# A nanobody on the helices of dihydroneopterin aldolase

The starting design was a nanobody that sat against a largely helical patch of dihydroneopterin aldolase from Alphaproteobacteria, touching it with all three CDR loops and part of its framework. Every structure and effect described here is a computed prediction, plausible but never checked by experiment.

Target sequence: MKTGNALRISEIPHSGIHFEEMTVSLRDHVLSAMIGIHDHEQLAEQRIRVNLELSRLCPVTDHEPERNTFGIDSLADLVEAIVGEGHTNLVESLAEKIAACCLDIPLSKSVRVRVEKLDIIEDAASVGIEIERRNEMEMTQ

Starting nanobody: EVQLVESGGGVVQPGGSLRLSCVASRIDYDRDFLAWYRQTPGNQRDWLATILQRPRIIYADSVKGRFTVSRDNAKNTVYLQMNSLRPEDTALYYCRDFLTNYWGQGTLVTVSS

In silico complex, binder last:
Amino acid sequence: MKTGNALRISEIPHSGIHFEEMTVSLRDHVLSAMIGIHDHEQLAEQRIRVNLELSRLCPVTDHEPERNTFGIDSLADLVEAIVGEGHTNLVESLAEKIAACCLDIPLSKSVRVRVEKLDIIEDAASVGIEIERRNEMEMTQ
Amino acid sequence: EVQLVESGGGVVQPGGSLRLSCVASRIDYDRDFLAWYRQTPGNQRDWLATILQRPRIIYADSVKGRFTVSRDNAKNTVYLQMNSLRPEDTALYYCRDFLTNYWGQGTLVTVSS
């Protein structure tokens, strides 16, 4: 069985390979999305705002700076791809899809995703949800 | 370093089919995050499909049902099968590795009679 998203003990430093924990953030990314207004209603194009923080272990290599920073534009583009897949009934479902895809990135530890509808409640700036999801890890201490 | 080479583009009549290939010099199949994009004249690249690690593939609504992604890990190749092609599918088609943010050079698809 492959556990491709799980952290592997053999990749943790004490053999000369160094890893750094890094957080890659996407803040206040506004998109147009086809989201359900309420259960059983038609999907409508709405503005949503996505925030996410992805925590990863990144191997430190001497001379490849792009390898040490999972590109911020890659996160935005991944979010855009997931939103562009099409019809999603609830912002919670969209947040779960984003989180799951982020956790499929190798060496990812956890992700926090917030998705907000911007055009739904006149007296509020937004309404939405925030979730945090983690990859399965071996607990050693 | 990652190199991505697209091929299989060409001229096809409306309603026809093409299969594009993206050969990657280094694919870690535990880390597959390859995507297909296209760029029409005078505009930005449009996302078409992304292959994820566990044979999960997500598609843009505009191509769902007409385009299919598959892969052959033994050949380090990802394919885009395009069916029922329309003139608006005319574009330069790219593959991209999200993990390294590398793009291929593109392969041109022209749909015209």
């Amino acid at each position: 069985m492959k556990t491709g998203n799980a952290l592997r003990i053999s990749e943790i430093p004490h053999s000369g390979i160094h890893f750094e924990e890094m957080t890659v953030s996407l803040r206040d990314h506004v998109l147009s999305a086809m989201i359900g207004i309420h259960d059983h209603e038609q999907l409508a194009e709405q503005r949503i705002r996505v925030n996410l923080e992805l925590s990863r272990l990144c191997p430190v290599t001497d001379h490849e700076p792009e390898r040490n920073t999972f590109g911020i534009d890659s996160l935005a583009d991944l979010v855009e791809a997931i939103v562009g897949e099409g019809h999603t009934n609830l912002v919670e479902s969209l947040a779960e899809k984003i989180a799951a895809c982020c956790l499929d990135i190798p060496l990812s530890k956890s992700v926090r995703v917030r998705v907000e509808k911007l055009d739904i409640i006149e007296d509020a700036a937004s309404v939405g949800i925030e979730i945090e999801r983690r990859n399965e890890m071996e607990m050693t201490q | 370093e990652v190199q991505l080479v697209e091929s299989g583009g060409g001229v096809v009549q409306p309603g026809g089919s093409l299969r594009l290939s993206c050969v990657a010099s280094r694919i870690d199949y535990d880390r597959d995050f390859l995507a297909w994009y296209r760029q029409t004249p005078g505009n930005q690249r449009d996302w078409l499909a992304t292959i994820l690690q566990r044979p999960r593939i997500i598609y843009a609504d505009s191509v769902k049902g007409r385009f299919t992604v598959s892969r052959d890990n033994a050949k380090n190749t990802v394919y885009l099968q395009m069916n029922s092609l329309r003139p608006e599918d005319t574009a330069l088609y790219y593959c991209r590795d999200f993990l390294t943010n590398y793009w291929g050079q593109g392969t041109l698809v022209t749909v015209s009679s």

Residues are numbered sequentially along each chain, without an antibody scheme. The binder's CDR1 rested on target Asp104 and Ile105, while CDR2 spanned Ile82, Glu85, Cys101 and Asp104. CDR3 reached the target's Phe70, Ser74, Asp77, Leu78 and Pro106, and framework Trp47 lay over target Ala81, Gly84 and Glu85. Each mutant was made from the best design so far, the current lead, and compared with it.

## The helix from Asp77 to Glu85

The first replacement, R96F, changed a CDR3 arginine that lay against target Asp77 and formed a salt bridge with it. The mutant was expected to be a weaker binder. It could not be placed reliably on the target, but phenylalanine cannot pair with a carboxylate, so the lost charge was a likely cause.

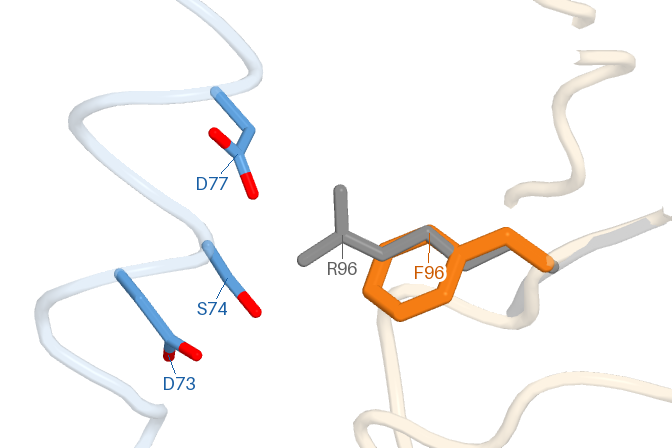
R96F near target Asp73, Ser74 and Asp77, with the old side chain in gray, the new one in orange and target residues in blue. In every panel, a dashed line is a polar contact in that particular model; a bond that most other predictions lack is treated as absent in the text.

R56H+I58E altered CDR2, where Arg56 grazed target Lys97 and Cys101, and Ile58 rested on Ile82 and Glu85. The prediction was a weaker binder, with no dependable binding geometry. A glutamate beside target Glu85 may have exchanged nonpolar packing for repulsion, though the histidine could also have contributed.

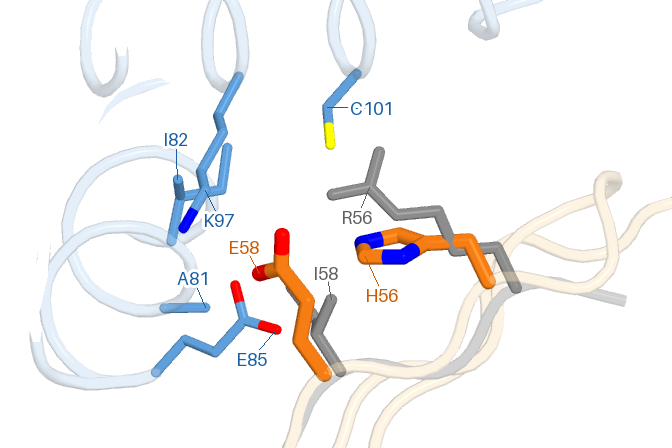
R56H+I58E with target Ala81, Ile82, Glu85, Lys97 and Cys101.

I58K+Y59N changed the same isoleucine along with Tyr59, which brushed target Gly84 and Glu85. This too was expected to bind more weakly, and its position was uncertain. Lysine could in principle pair with Glu85, but it may have suited the nonpolar Ile82 poorly, or the missing tyrosine ring may have mattered.

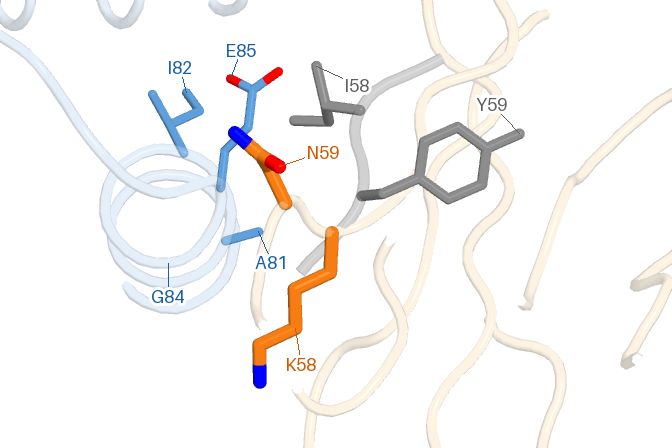
I58K+Y59N beside target Ala81, Ile82, Gly84 and Glu85.

In Q53Y+R96H, the replaced residues were Gln53, which leaned on target Asp104, and Arg96, the partner of Asp77. A weaker binder was predicted, and no clear arrangement emerged. Histidine is shorter than arginine and mostly neutral, so it probably could not sustain the salt bridge, although its effect was not separated from the tyrosine's.

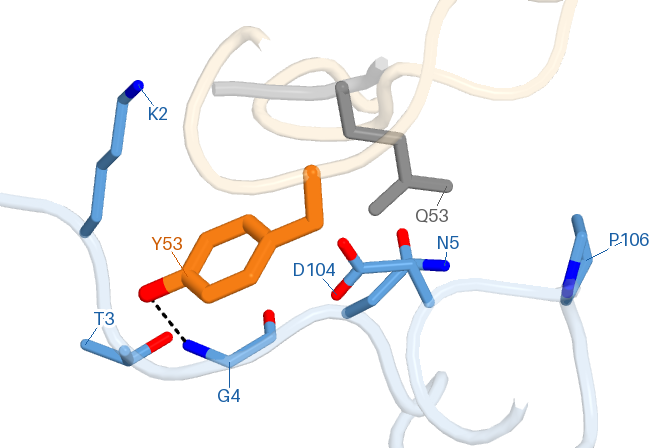
Q53Y with target Asp104, Pro106 and the stretch from Lys2 to Asn5.

Y59F removed only the hydroxyl from the tyrosine skimming target Gly84 and Glu85. Predicted binding was about the same, so the starting design remained the current lead. Phe59 kept those light contacts, while the nanobody shifted and its Lys64 gained a hydrogen bond to the Glu85 backbone. The hydroxyl appeared dispensable.

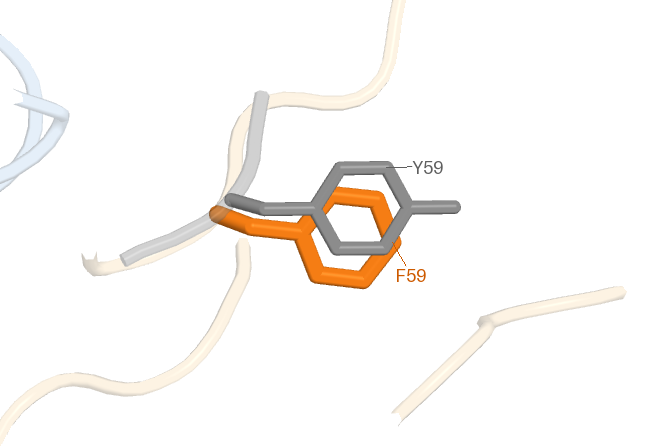
Y59F, with no target residue near enough to be drawn.

I58F+N101T combined a larger side chain over target Ile82 and Glu85 with a replacement of CDR3's Asn101, which only just reached Asp73 and Ser74. The pair was expected to make a weaker binder. Its contacts could not be established; the ring may have been too bulky, but the threonine could not be ruled out.

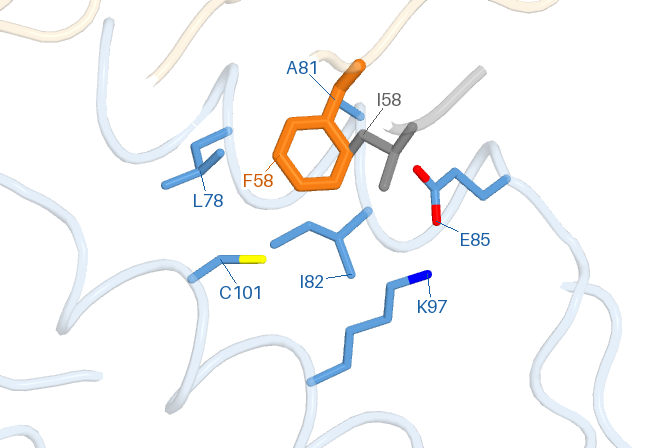
I58F among target Leu78, Ala81, Ile82, Glu85, Lys97 and Cys101.

## CDR1 and the helix contacts

R31L replaced a CDR1 arginine that had no consistent contact with the target. The mutant was expected to be a stronger binder and became the current lead. Leu31 made no lasting contact either, so contacts at this position did not explain the gain. An effect on the loop's shape was one possibility.

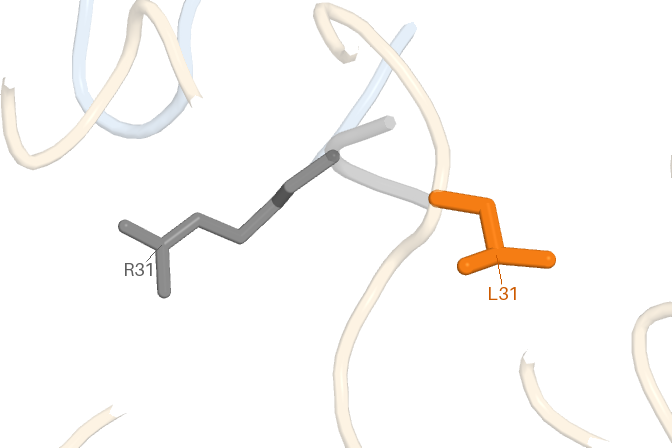
R31L, with no target residue within drawing range.

D30T+I58V changed Asp30, which had no regular target partner, and shortened Ile58, now resting on target Ala81 as well as Ile82 and Glu85. A much weaker binder was predicted, without a trustworthy placement. Valine may have underfilled the patch, or Asp30 may have helped to shape CDR1.

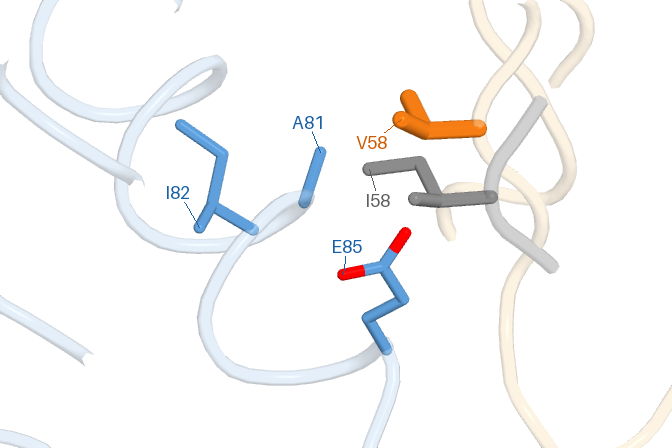
I58V facing target Ala81, Ile82 and Glu85.

Y59F+R96D revisited the tyrosine near target Gly84 and Glu85 and reversed the charge of Arg96, which now hydrogen-bonded to Ser74 besides pairing with Asp77. This mutant was expected to bind far more weakly, and its orientation was unresolved. Since Y59F alone had been neutral in the starting design, suspicion fell on placing one aspartate opposite another.

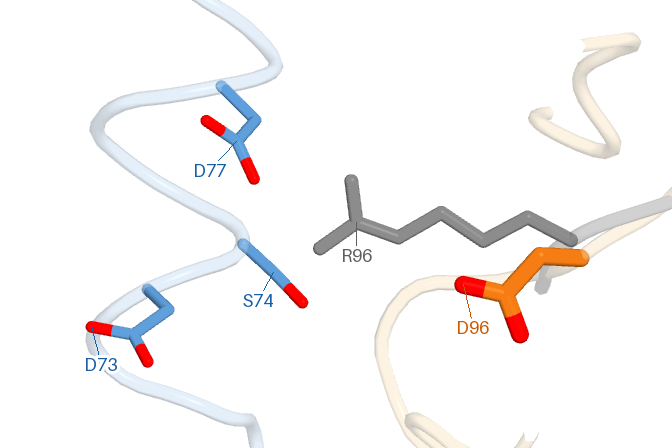
R96D beside target Asp73, Ser74 and Asp77.

## The surface around Cys101 and Pro106

L52F+P55G altered CDR2, where Leu52 touched target Cys101 and Pro55 had no persistent contact. The result was expected to be a stronger binder, and both replacements joined R31L in the current lead.

Phe52 reached target Leu78 and Asp104 as well as Cys101, while Gly55 stayed unengaged. The nanobody shifted: its Phe33 gained target Phe70 and Pro106, its Gln53 gained Pro106, and both left Asp104. Binder Trp47 lost target Gly84. The larger ring plausibly filled the space between the helices better, and glycine may have let the loop adjust, but neither replacement was tested alone.

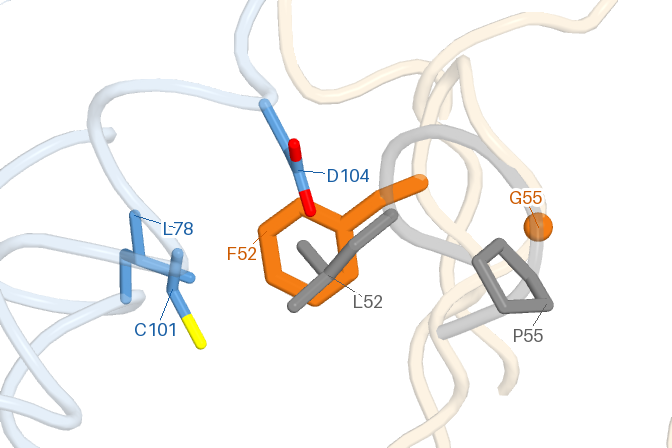
L52F+P55G with target Leu78, Cys101 and Asp104.

D32I+L99V changed a CDR1 residue and a CDR3 residue that both lay against target Pro106. Binding was expected to be weaker. Ile32 no longer held the target, while Val99 kept Pro106 and added a backbone-to-backbone hydrogen bond with Gly71. Binder Phe98 also lost its packing against target Asp77, and the new bond apparently did not make up for the losses.

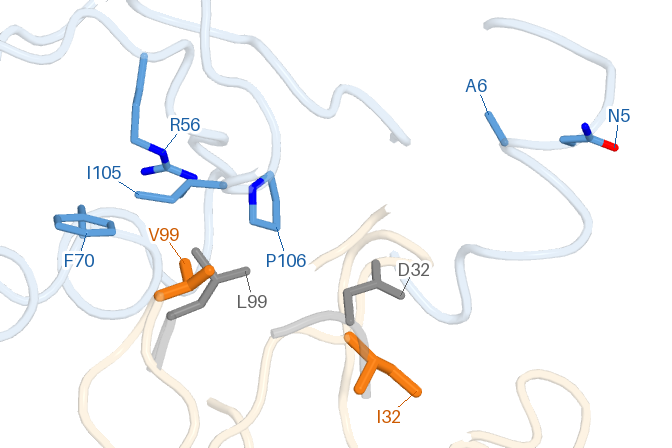
D32I+L99V near target Asn5, Ala6, Arg56, Phe70, Ile105 and Pro106.

R26M removed a CDR1 charge that had no stable target partner. The mutant was expected to bind about as well as the current lead and was not kept. Met26 was similarly unengaged, and a new hydrogen bond from binder Lys64 to the backbone of target Glu85 brought no evident benefit.

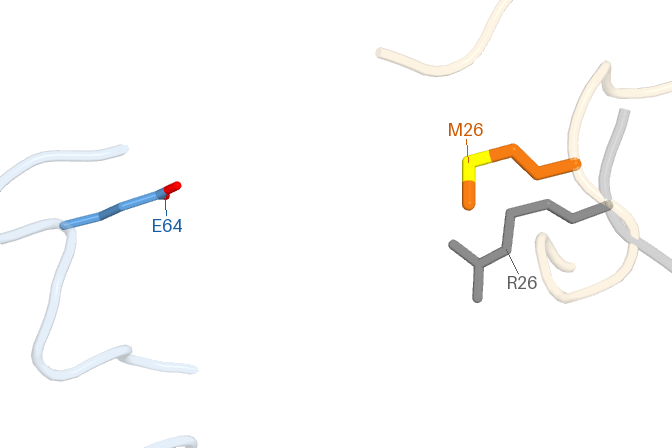
R26M with target Glu64.

## CDR3 and the neighboring loops

I58L+D97L reshaped the side chain on target Ala81, Ile82 and Glu85 and replaced Asp97, a CDR3 residue with no sustained target contact. The prediction was a far weaker binder. Leu58 lost Glu85, and Leu97 found no partner. As the nanobody moved, its Arg96 gained a hydrogen bond to target Ser74 and its Leu99 met Ser74 and Leu75. However, binder Phe33 left target Phe70 and Leu78, and binder Gln53 left Pro106. Either replacement could have disturbed the fit.

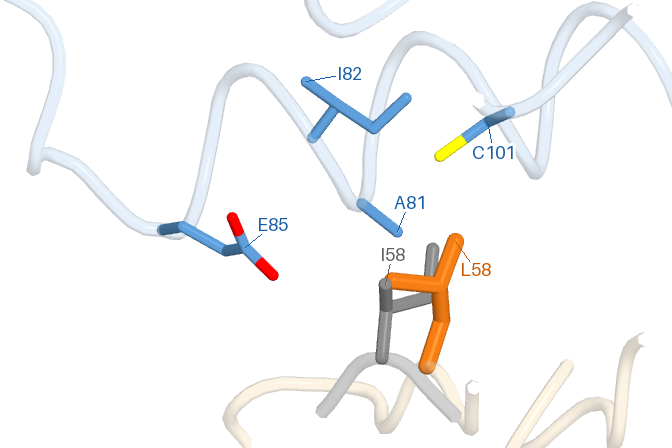
I58L against target Ala81, Ile82, Glu85 and Cys101.

R96G stripped away the side chain paired with target Asp77. This was expected to be a much weaker binder. Gly96 held no contact, and in the shifted complex binder Phe33 lost target Phe70 and Leu78, while binder Phe98 lost its backbone hydrogen bond to Ser74. Binder Arg54 and Leu99 gained packing on target Asp104 and Arg56, respectively. Arg96 therefore seemed to help position the wider interface.

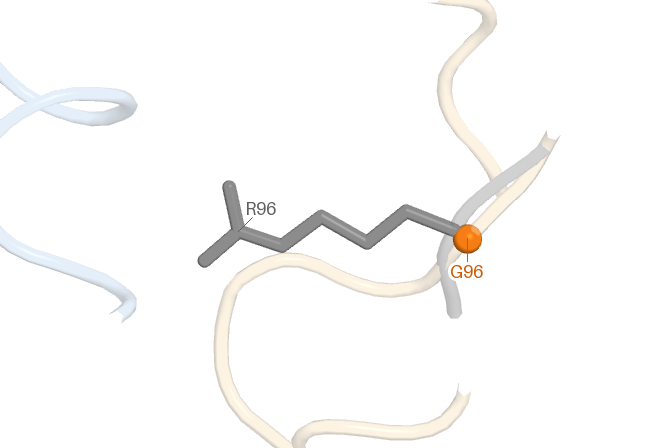
R96G, with no target residue close enough to show.

D97N swapped the unengaged CDR3 aspartate for a neutral residue of nearly the same shape. A far weaker binder was predicted. Asn97 also lacked a steady contact, so the interface offered no explanation. The carboxylate may have organized the loop from within, which would also fit the result for I58L+D97L.

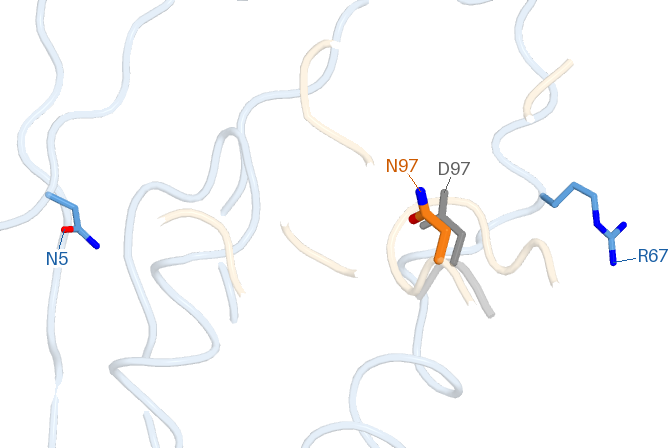
D97N with target Asn5 and Arg67.

D30I+F33L changed Asp30, still without a target partner, and Phe33, which nestled among target Phe70, Leu78, Ile105 and Pro106. Expected binding was essentially unchanged, and the current lead stood. Leu33 kept only Ile105, and Ile30 made no regular contact. Elsewhere, the backbone of binder Tyr59 hydrogen-bonded to target Glu85, and binder Asp61 to the backbone of Gly86, perhaps offsetting the lost packing.

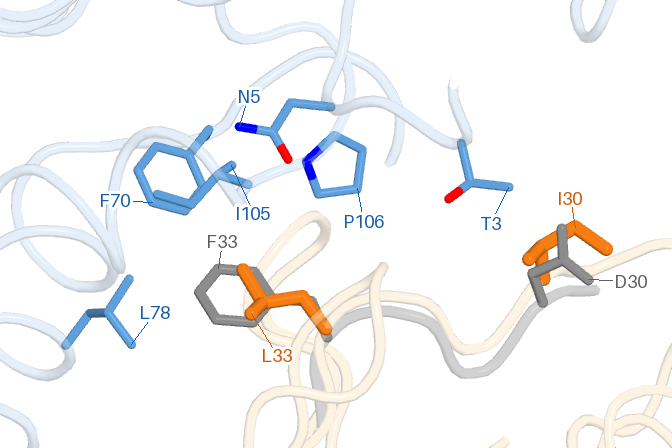
D30I+F33L with target Thr3, Asn5, Phe70, Leu78, Ile105 and Pro106.

## The whole interface

The best design overall carried R31L+L52F+P55G. It was expected to be a much stronger binder than the starting nanobody, and its interface was predicted with confidence.

Final nanobody: EVQLVESGGGVVQPGGSLRLSCVASRIDYDLDFLAWYRQTPGNQRDWLATIFQRGRIIYADSVKGRFTVSRDNAKNTVYLQMNSLRPEDTALYYCRDFLTNYWGQGTLVTVSS

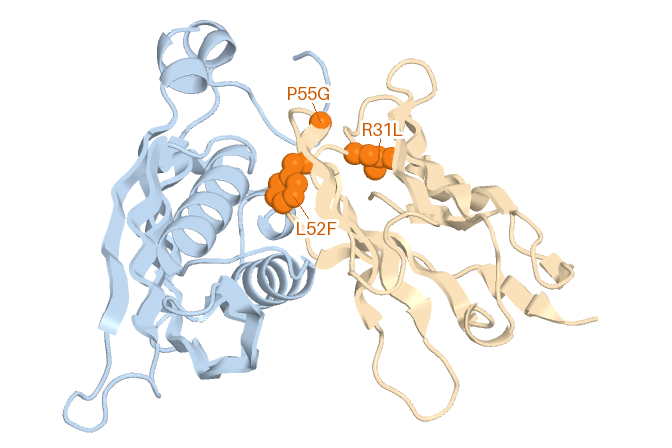
The final complex, with the target in pale blue, the binder in pale orange and the side chains changed by R31L+L52F+P55G as orange spheres.

The predictions favored nonpolar packing flanked by positive charges facing the target's aspartates. Binder Arg96 paired with target Asp77, and every mutant lacking it was expected to bind more weakly. Nearby, the binder's Phe98 backbone held target Ser74. Binder Arg54 and Arg56 formed salt bridges with target Asp104, and binder Lys64 hydrogen-bonded to His87, though these were never tested individually.

For packing, the favored design had an aromatic ring at position 52, between target Leu78 and Cys101, together with glycine at 55. Position 58 seemed to call for isoleucine over target Ala81, Ile82 and Glu85, although every alternative came with a second replacement. Binder Phe33 and Leu99 covered the region around target Pro106, with leucine tolerated at 33 alongside D30I.

Away from direct contact, the predictions preferred leucine to arginine at position 31. They argued against removing the positive charge at 96, against charging or reshaping the side chain at 58, and against neutralizing Asp97, even though it had no steady partner on the target.